Mutating a minibinder against an MpsC domain protein

The target was the Na+-translocating membrane potential-generating system MpsC domain-containing protein from Actinomycetota.

Target sequence: MRITRAQRNSVAEKVTSLERSFYGRGPRNVKVSVSDDDPISLVVLSIDSLTVADAVLHERGHSDAVLRHHEALHEATRQDFLDAIEEIVGSPVSAYLAQVHPTTGYAVRVFVFSDLGDFDADPPSQV

Starting binder sequence: GKREVRQKMKLYVNGELQLAMNFKLEVPEDEESPEEVFKKLSKSFAKNFKRLFGDEDDDDDDVEDDDDTLTLKFKGDDGKKYKIKITLERN

Predicted structure:
């Protein structure tokens, strides 16, 4: 399987749109990288993904609340992101994980398209 | 049966932790070992993250790996020092 530049661009646009729909604002920028090796993986980096409320909570020592909120939001929207990515790429996703980092405002999503095994994201460790 | 194996990934920029991700693997016991799957997946992730943050033409990487750890250090296109550390946790 091979993921084209046009597909990578479509992923970036779709993730921007979904973040806008679910979080009320889109990221400032979205970067996409693909590994051609087995397993094939797609990493999506959203830059400036935190809301004003997230930033206030983080600045006042409540980063755990930001992490838990976004973890719940990722779980609640998991299928929407999976469906969109699978439609663009044309292959089933075997693993999906997502994480935000409150200090930088980055959000990272990883999609794996491999039959190496079943795997899933665990809750993040405290940072 | 199957075996559950956990991986942790951490990204540091100028020595400060920026991202931490955890994921679990369910691996058939009579196929590839957890270490073999880890090596493939961790290399795939490290390449992707380097492409996202690193200089496109910079081959000045510092890679250290063994059966349960991969560490990649590189200079980003922003001039900052990046480190990716991925560890395999066994149950």
């Amino acid at each position: 399987m091979r993921i084209t530049r046009a597909q990578r661009n479509s992923v970036a646009e779709k993730v921007t749109s979904l973040e806008r729909s679910f979080y009320g604002r889109g990221p400032r920028n979205v970067k996409v990288s693909v590994s051609d090796d087995d397993p094939i993986s797609l990493v999506v980096l959203s830059i400036d993904s935190l809301t004003v409320a997230d930033a206030v909570l983080h600045e006042r020592g409540h980063s755990d609340a930001v992490l838990r909120h976004h973890e719940a939001l990722h779980e609640a929207t998991r299928q929407d992101f999976l469906d969109a990515i699978e439609e663009i790429v044309g292959s089933p996703v075997s693993a999906y994980l997502a994480q935000v980092h409150p200090t930088t405002g980055y959000a990272v999503r990883v999609f794996v398209f491999s039959d190496l095994g079943d795997f899933d994201a665990d809750p993040p460790s405290q940072v | 049966g199957k075996r559950e194996v956990r991986q942790k990934m951490k990204l540091y920029v100028n020595g400060e932790l920026q991202l931490a991700m955890n994921f679990k693997l369910e691996v058939p016991e009579d196929e590839e070992s957890p270490e073999e799957v880890f090596k493939k997946l961790s290399k795939s992730f490290a390449k992707n993250f380097k492409r996202l943050f690193g200089d496109e033409d910079d081959d000045d990487d510092d890679v250290e790996d063994d059966d349960d750890t991969l560490t990649l250090k590189f200079k980003g296109d922003d001039g900052k020092k990046y480190k990716i550390k991925i560890t395999l946790e066994r149950n």

All structures and binding outcomes here were computed, not measured.

1. Per the model, L17->M/M21->T probably impaired recognition of the target, so the starting design remained the incumbent. On the binder's second strand, L17 had only grazed the target, whereas M21 had rested against target L97, Q99, V108 and V110. The mutant could not be placed reliably. Short, polar threonine may have covered that largely hydrophobic patch poorly, though neither mutation was tested alone.

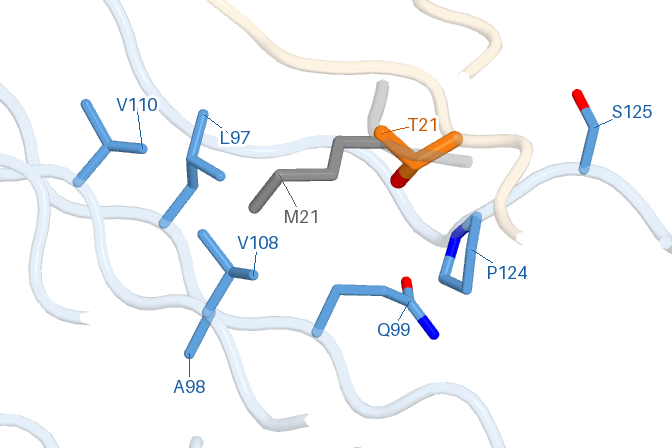
M21->T overlaid on the incumbent's pose near target L97, Q99, V108 and V110, with the old side chain gray, the new one orange and target residues blue. Throughout, dashed lines are the polar contacts of just the one model drawn; the description keeps to bonds found in a majority of the models.

2. Consider M21->S/N48->Y. Relative to the incumbent, predicted affinity was lowered, and the pair was dropped. N48, on the binder's first helix, had hydrogen-bonded to target S33 and S41 and to nearby backbone. No trustworthy pose emerged, but a bulky tyrosine could have disrupted that network, while serine removed most of the nonpolar surface at binder position 21.

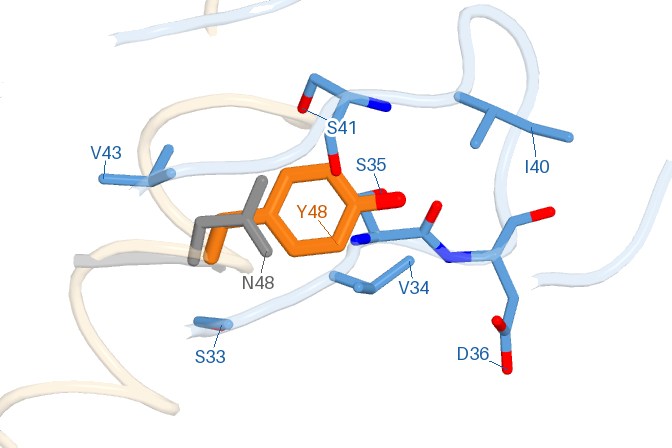
N48->Y overlaid on the incumbent's pose, with target S33, V34, S35 and S41.

3. With Q18->E/F49->D in place, the target was predicted to be engaged worse than by the incumbent, which stayed. Binder Q18, on the second strand, had contacted target H101 and T104, and F49, on the helix, had lain against target V43 and V108. The mutant's placement was uncertain. Burying a carboxylate against valines is costly, making aspartate the likelier culprit.

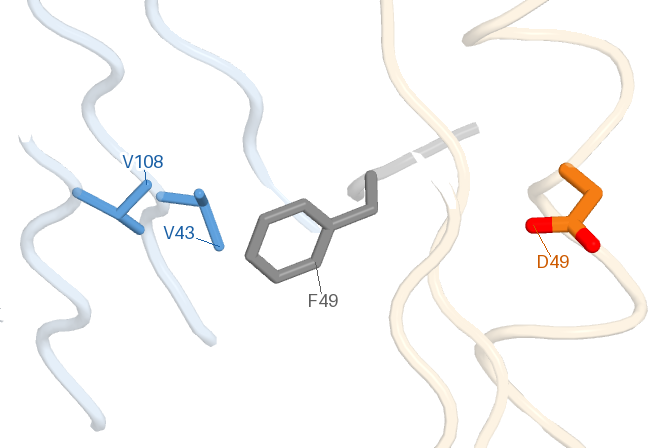
F49->D overlaid on the incumbent's pose, with target V43 and V108.

4. Against the target, the K8->A/F53->Y mutant was computed to perform worse than the incumbent and was discarded. Binder K8, on the first strand, had made no lasting contact, while helix residue F53 had leaned on target L45 and Y106. Tyrosine's added hydroxyl may have been hard to accommodate there, but no dependable pose was available to support that idea.

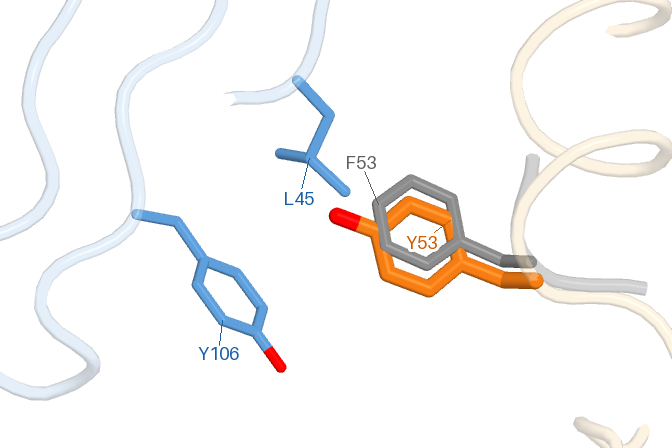
F53->Y beside target L45 and Y106.

5. Scoring K24->L/F49->Y suggested poorer binding to the target, and the incumbent stood. Binder K24, on the second strand, had paired its backbone with that of target D120 and touched target D122. The new contacts could not be established. Leucine can make the same backbone bond, so suspicion fell more on the hydroxyl added where binder F49 had met two target valines.

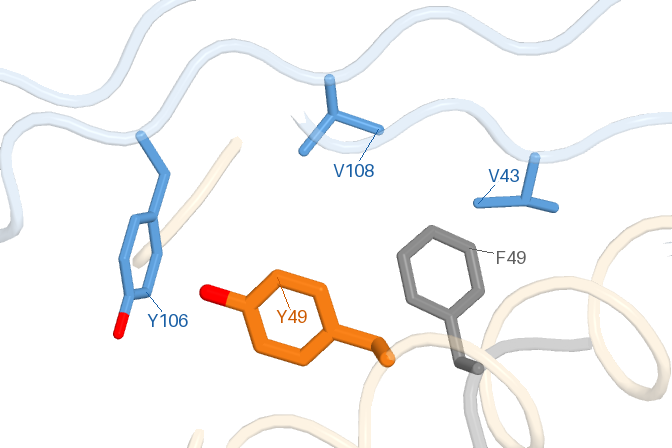
F49->Y beside target V43, Y106 and V108.

6. When the binder took on L19->Y/L41->E, its modelled engagement with the target was impaired, so neither mutation was kept. Strand residue L19 had contacted target H101 and V108, and helix residue L41 had met target P39 and V112. The model found no convincing arrangement. A charge facing proline and valine was a plausible liability, as was crowding by the new tyrosine.

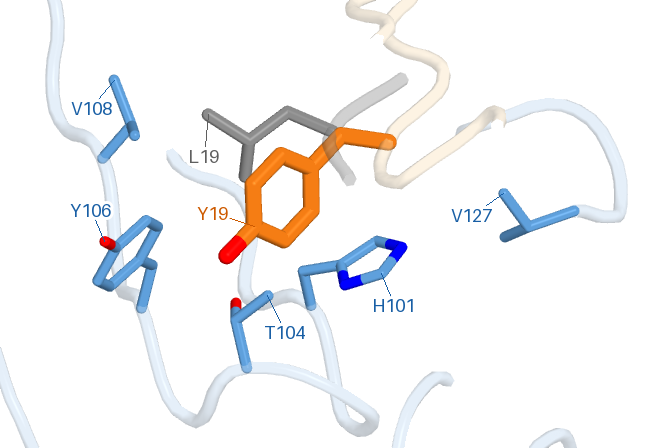
L19->Y overlaid on the incumbent's pose, with target H101, T104, Y106 and V108.

7. Per the model, N48->H/V63->I probably enhanced recognition of the target, and this mutant became the incumbent. Binder H48 kept the hydrogen bonds to target S33 and S41, gave up several to the target backbone and added packing against target L42. Nearby, binder K40 gained a salt bridge to target D38, while binder S44 traded some hydrogen bonding for packing. Histidine may have suited the site by combining polar atoms with a compact ring. Binder position 63, on the third strand, had no persistent contact before or after, though an indirect contribution remained possible.

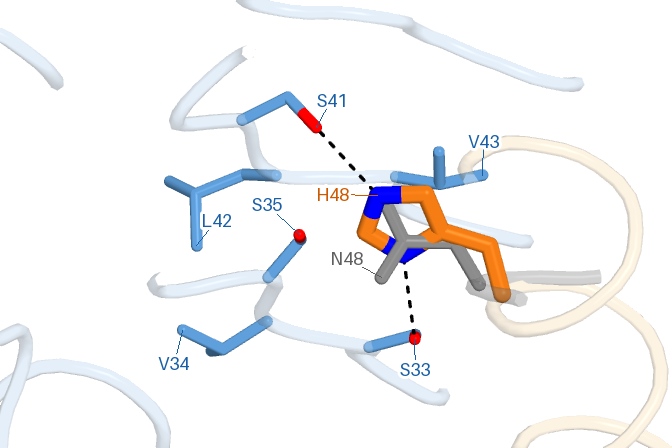
N48->H among target S33, V34, S35, S41, L42 and V43.

8. Consider V13->R/L17->E/Q18->A. Relative to the incumbent, predicted affinity was raised, and all three were carried forward. On the binder's first strand, V13 had lacked a stable contact, but R13 hydrogen-bonded to target Y106. On the second, E17 turned a glancing touch of target H101 into a hydrogen bond. Binder A18 lost glutamine's packing on target T104, yet its backbone bonded to both H101 and T104. The added polar contacts probably helped, although their shares could not be separated.

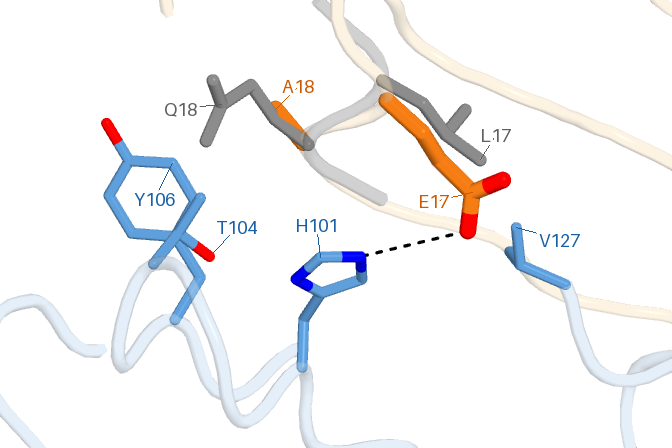
Q18->A and L17->E near target H101, T104 and Y106.

9. With L25->I/F53->L in place, the target was engaged about as well as by the incumbent in the model, and the pair was not adopted. On the binder's second strand, I25 retained target L116 and F119 but lost G117. Binder L53 held target L45 and released Y106, which binder L11 now touched. These small exchanges may have cancelled out, suggesting that binder position 53 did not strictly need a ring.

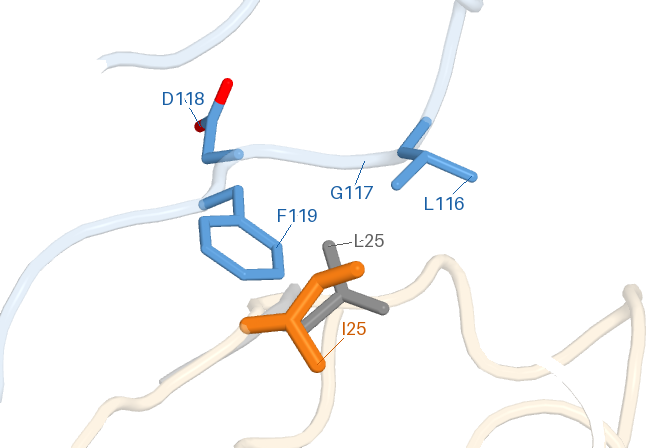
L25->I beside target L116, G117, D118 and F119.

10. Against the target, the L41->W/H48->W mutant was predicted to perform far worse than the incumbent and was rejected. Binder L41 had by then been touching target F119, and H48 had nestled among target S33, V34, S35, L42 and V43. No reliable complex resulted. Two tryptophans may have been too bulky for this helix face, and the earlier tyrosine mutant also hinted at a size limit at binder position 48.

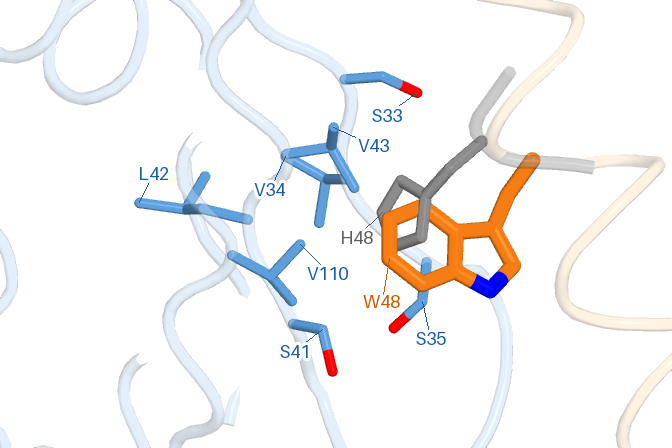
H48->W among target S33, S35, S41, L42 and V43.

11. Scoring A20->H/F45->M/L52->R suggested much poorer binding to the target, leaving the incumbent in place. Binder A20, on the second strand, had only skimmed target Q99 and H101. On the helix, F45 had contacted target V110 and F119, and L52 had lain across target K31, V32, S33, V43 and L45. The mutant had no credible pose. Arginine on a partly hydrophobic surface beside a lysine was a reasonable suspect, but its effect was not isolated.

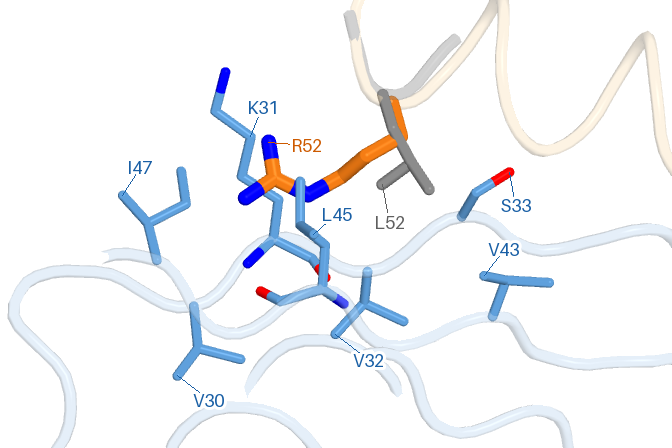
L52->R overlaid on the incumbent's pose, with target K31, V32, S33, V43 and L45.

12. When the binder took on F23->T/F45->M, its predicted engagement with the target was preserved, and the incumbent was retained. On the second strand, T23 touched target L97 and F119 as phenylalanine had. Binder M45 kept target V110 and exchanged F119 for V43. Methionine's apparent acceptability here pointed toward the other two mutations as the cause of the previous loss.

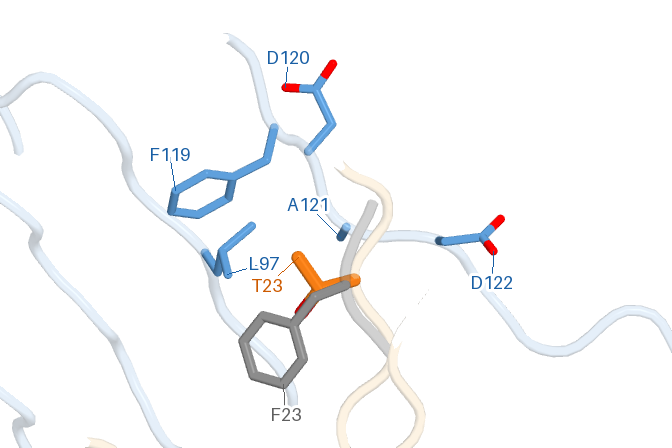
F23->T near target L97 and F119.

13. Per the model, M21->L/S44->M probably enhanced recognition of the target, giving a new incumbent. Binder L21 touched target Q99 and V108 but no longer L97 or V110; unlike threonine and serine, however, it kept the position hydrophobic. On the helix, S44 had met only target P39, whereas M44 also reached S41 and V112, plausibly filling spare room. Binder N22 gained a backbone hydrogen bond to target Q99 while losing target D122 and P123, and binder K47 formed a salt bridge with target D37. The credit belonged to the pair.

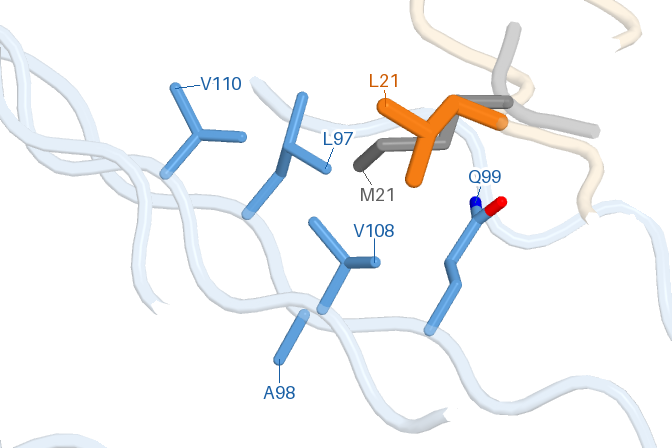
M21->L near target L97, Q99, V108 and V110.

14. Consider R51->A/F53->Y. Relative to the incumbent, computed affinity was lowered, and both mutations were left behind. Binder R51, on the helix, had hydrogen-bonded to target S33 and the backbone of V34, while alanine scarcely reached S33. Binder Y53 kept phenylalanine's partners, although binder R13 stopped packing against target Y106. The lost hydrogen bonds offered the simplest explanation, but F53->Y had now appeared in two poorer mutants and may have contributed.

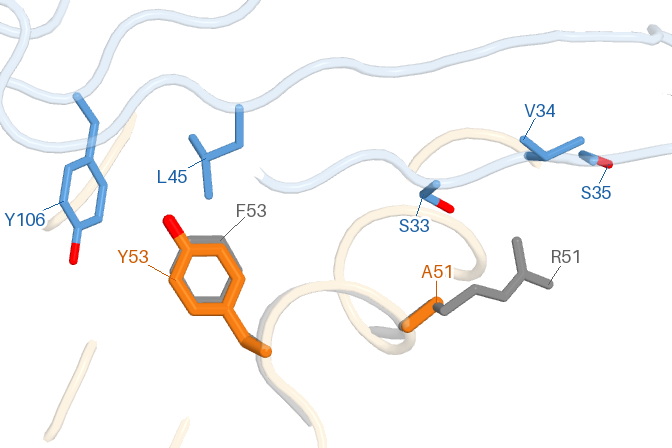
F53->Y and R51->A with target S33, V34, L45 and Y106.

15. With E17->V/L41->F in place, the target was predicted to be engaged about as well as by the incumbent, which therefore stayed. Binder V17 forfeited the hydrogen bond to target H101, while F41 added target P39 to leucine's contact with L116. A salt bridge from binder K2 to target D118 also disappeared. Extra packing may have offset the polar losses.

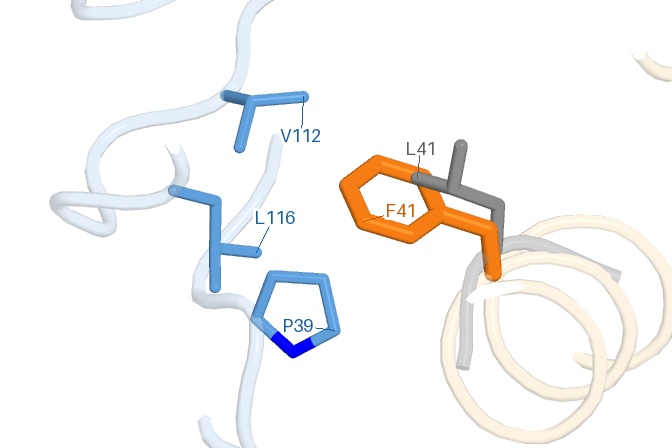
L41->F near target P39, V112 and L116.

16. Against the target, the L41->Y/F45->L mutant performed better than the incumbent in the model and replaced it. Binder Y41 lay against target P39 and V112 instead of L116, and binder L45 maintained the contact with target V110. Binder F23 also reached target V110, and binder K40 packed against target D38, while contacts with target D118 and F119 were lost. Enlarging one helix side chain and shrinking its neighbor a turn away may have improved their joint fit.

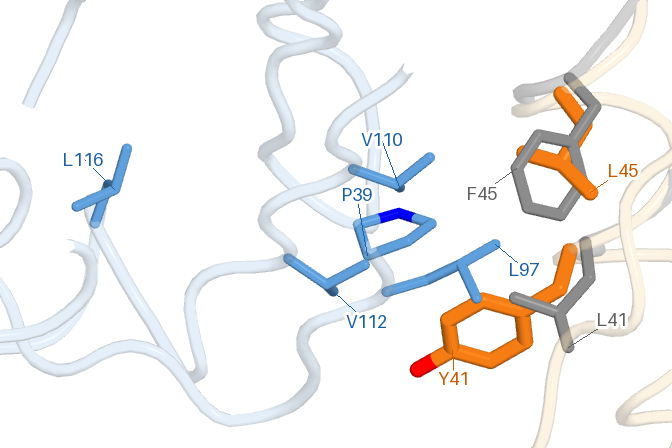
L41->Y and F45->L with target P39, L97, V110, V112 and L116.

The best design combined V13->R/L17->E/Q18->A/M21->L/L41->Y/S44->M/F45->L/N48->H/V63->I. It was predicted to bind far better than the starting design, with a confidently modelled interface.

Final binder sequence: GKREVRQKMKLYRNGEEALALNFKLEVPEDEESPEEVFKKYSKMLAKHFKRLFGDEDDDDDDIEDDDDTLTLKFKGDDGKKYKIKITLERN

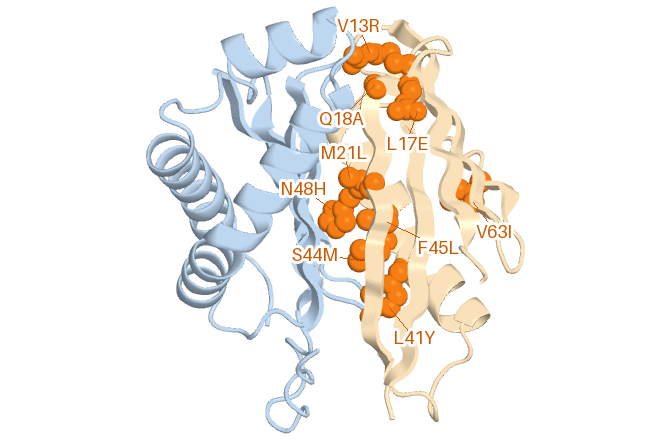
The whole final complex, with the target pale blue, the binder pale orange and side chains that differ from the start as orange spheres.

The predictions favored a binder whose second strand and first helix covered the target's strands with nonpolar side chains. Binder L19, L21, F23 and L45 covered target L97, V108 and V110; binder F49, L52 and F53 covered target V43, L45 and Y106; and binder Y41 and M44 met target P39 and V112.

Around that core, they favored matched polar partners: binder H48 for target S33 and S41, binder R51 for target S33 and V34, and binder K40 and K47 for the acidic target D38 and D37. Binder R13, E17 and the backbone of A18 supplied hydrogen bonds to target Y106, H101 and T104.

Because mutations always came in groups, the warnings remained inferences. On the binder, the predictions argued against small polar residues at 21, charges at 41, 49 or 52, tyrosine at 49 or 53, tryptophan at 41, rings larger than histidine at 48, and removal of the hydrogen-bonding side chain at 51.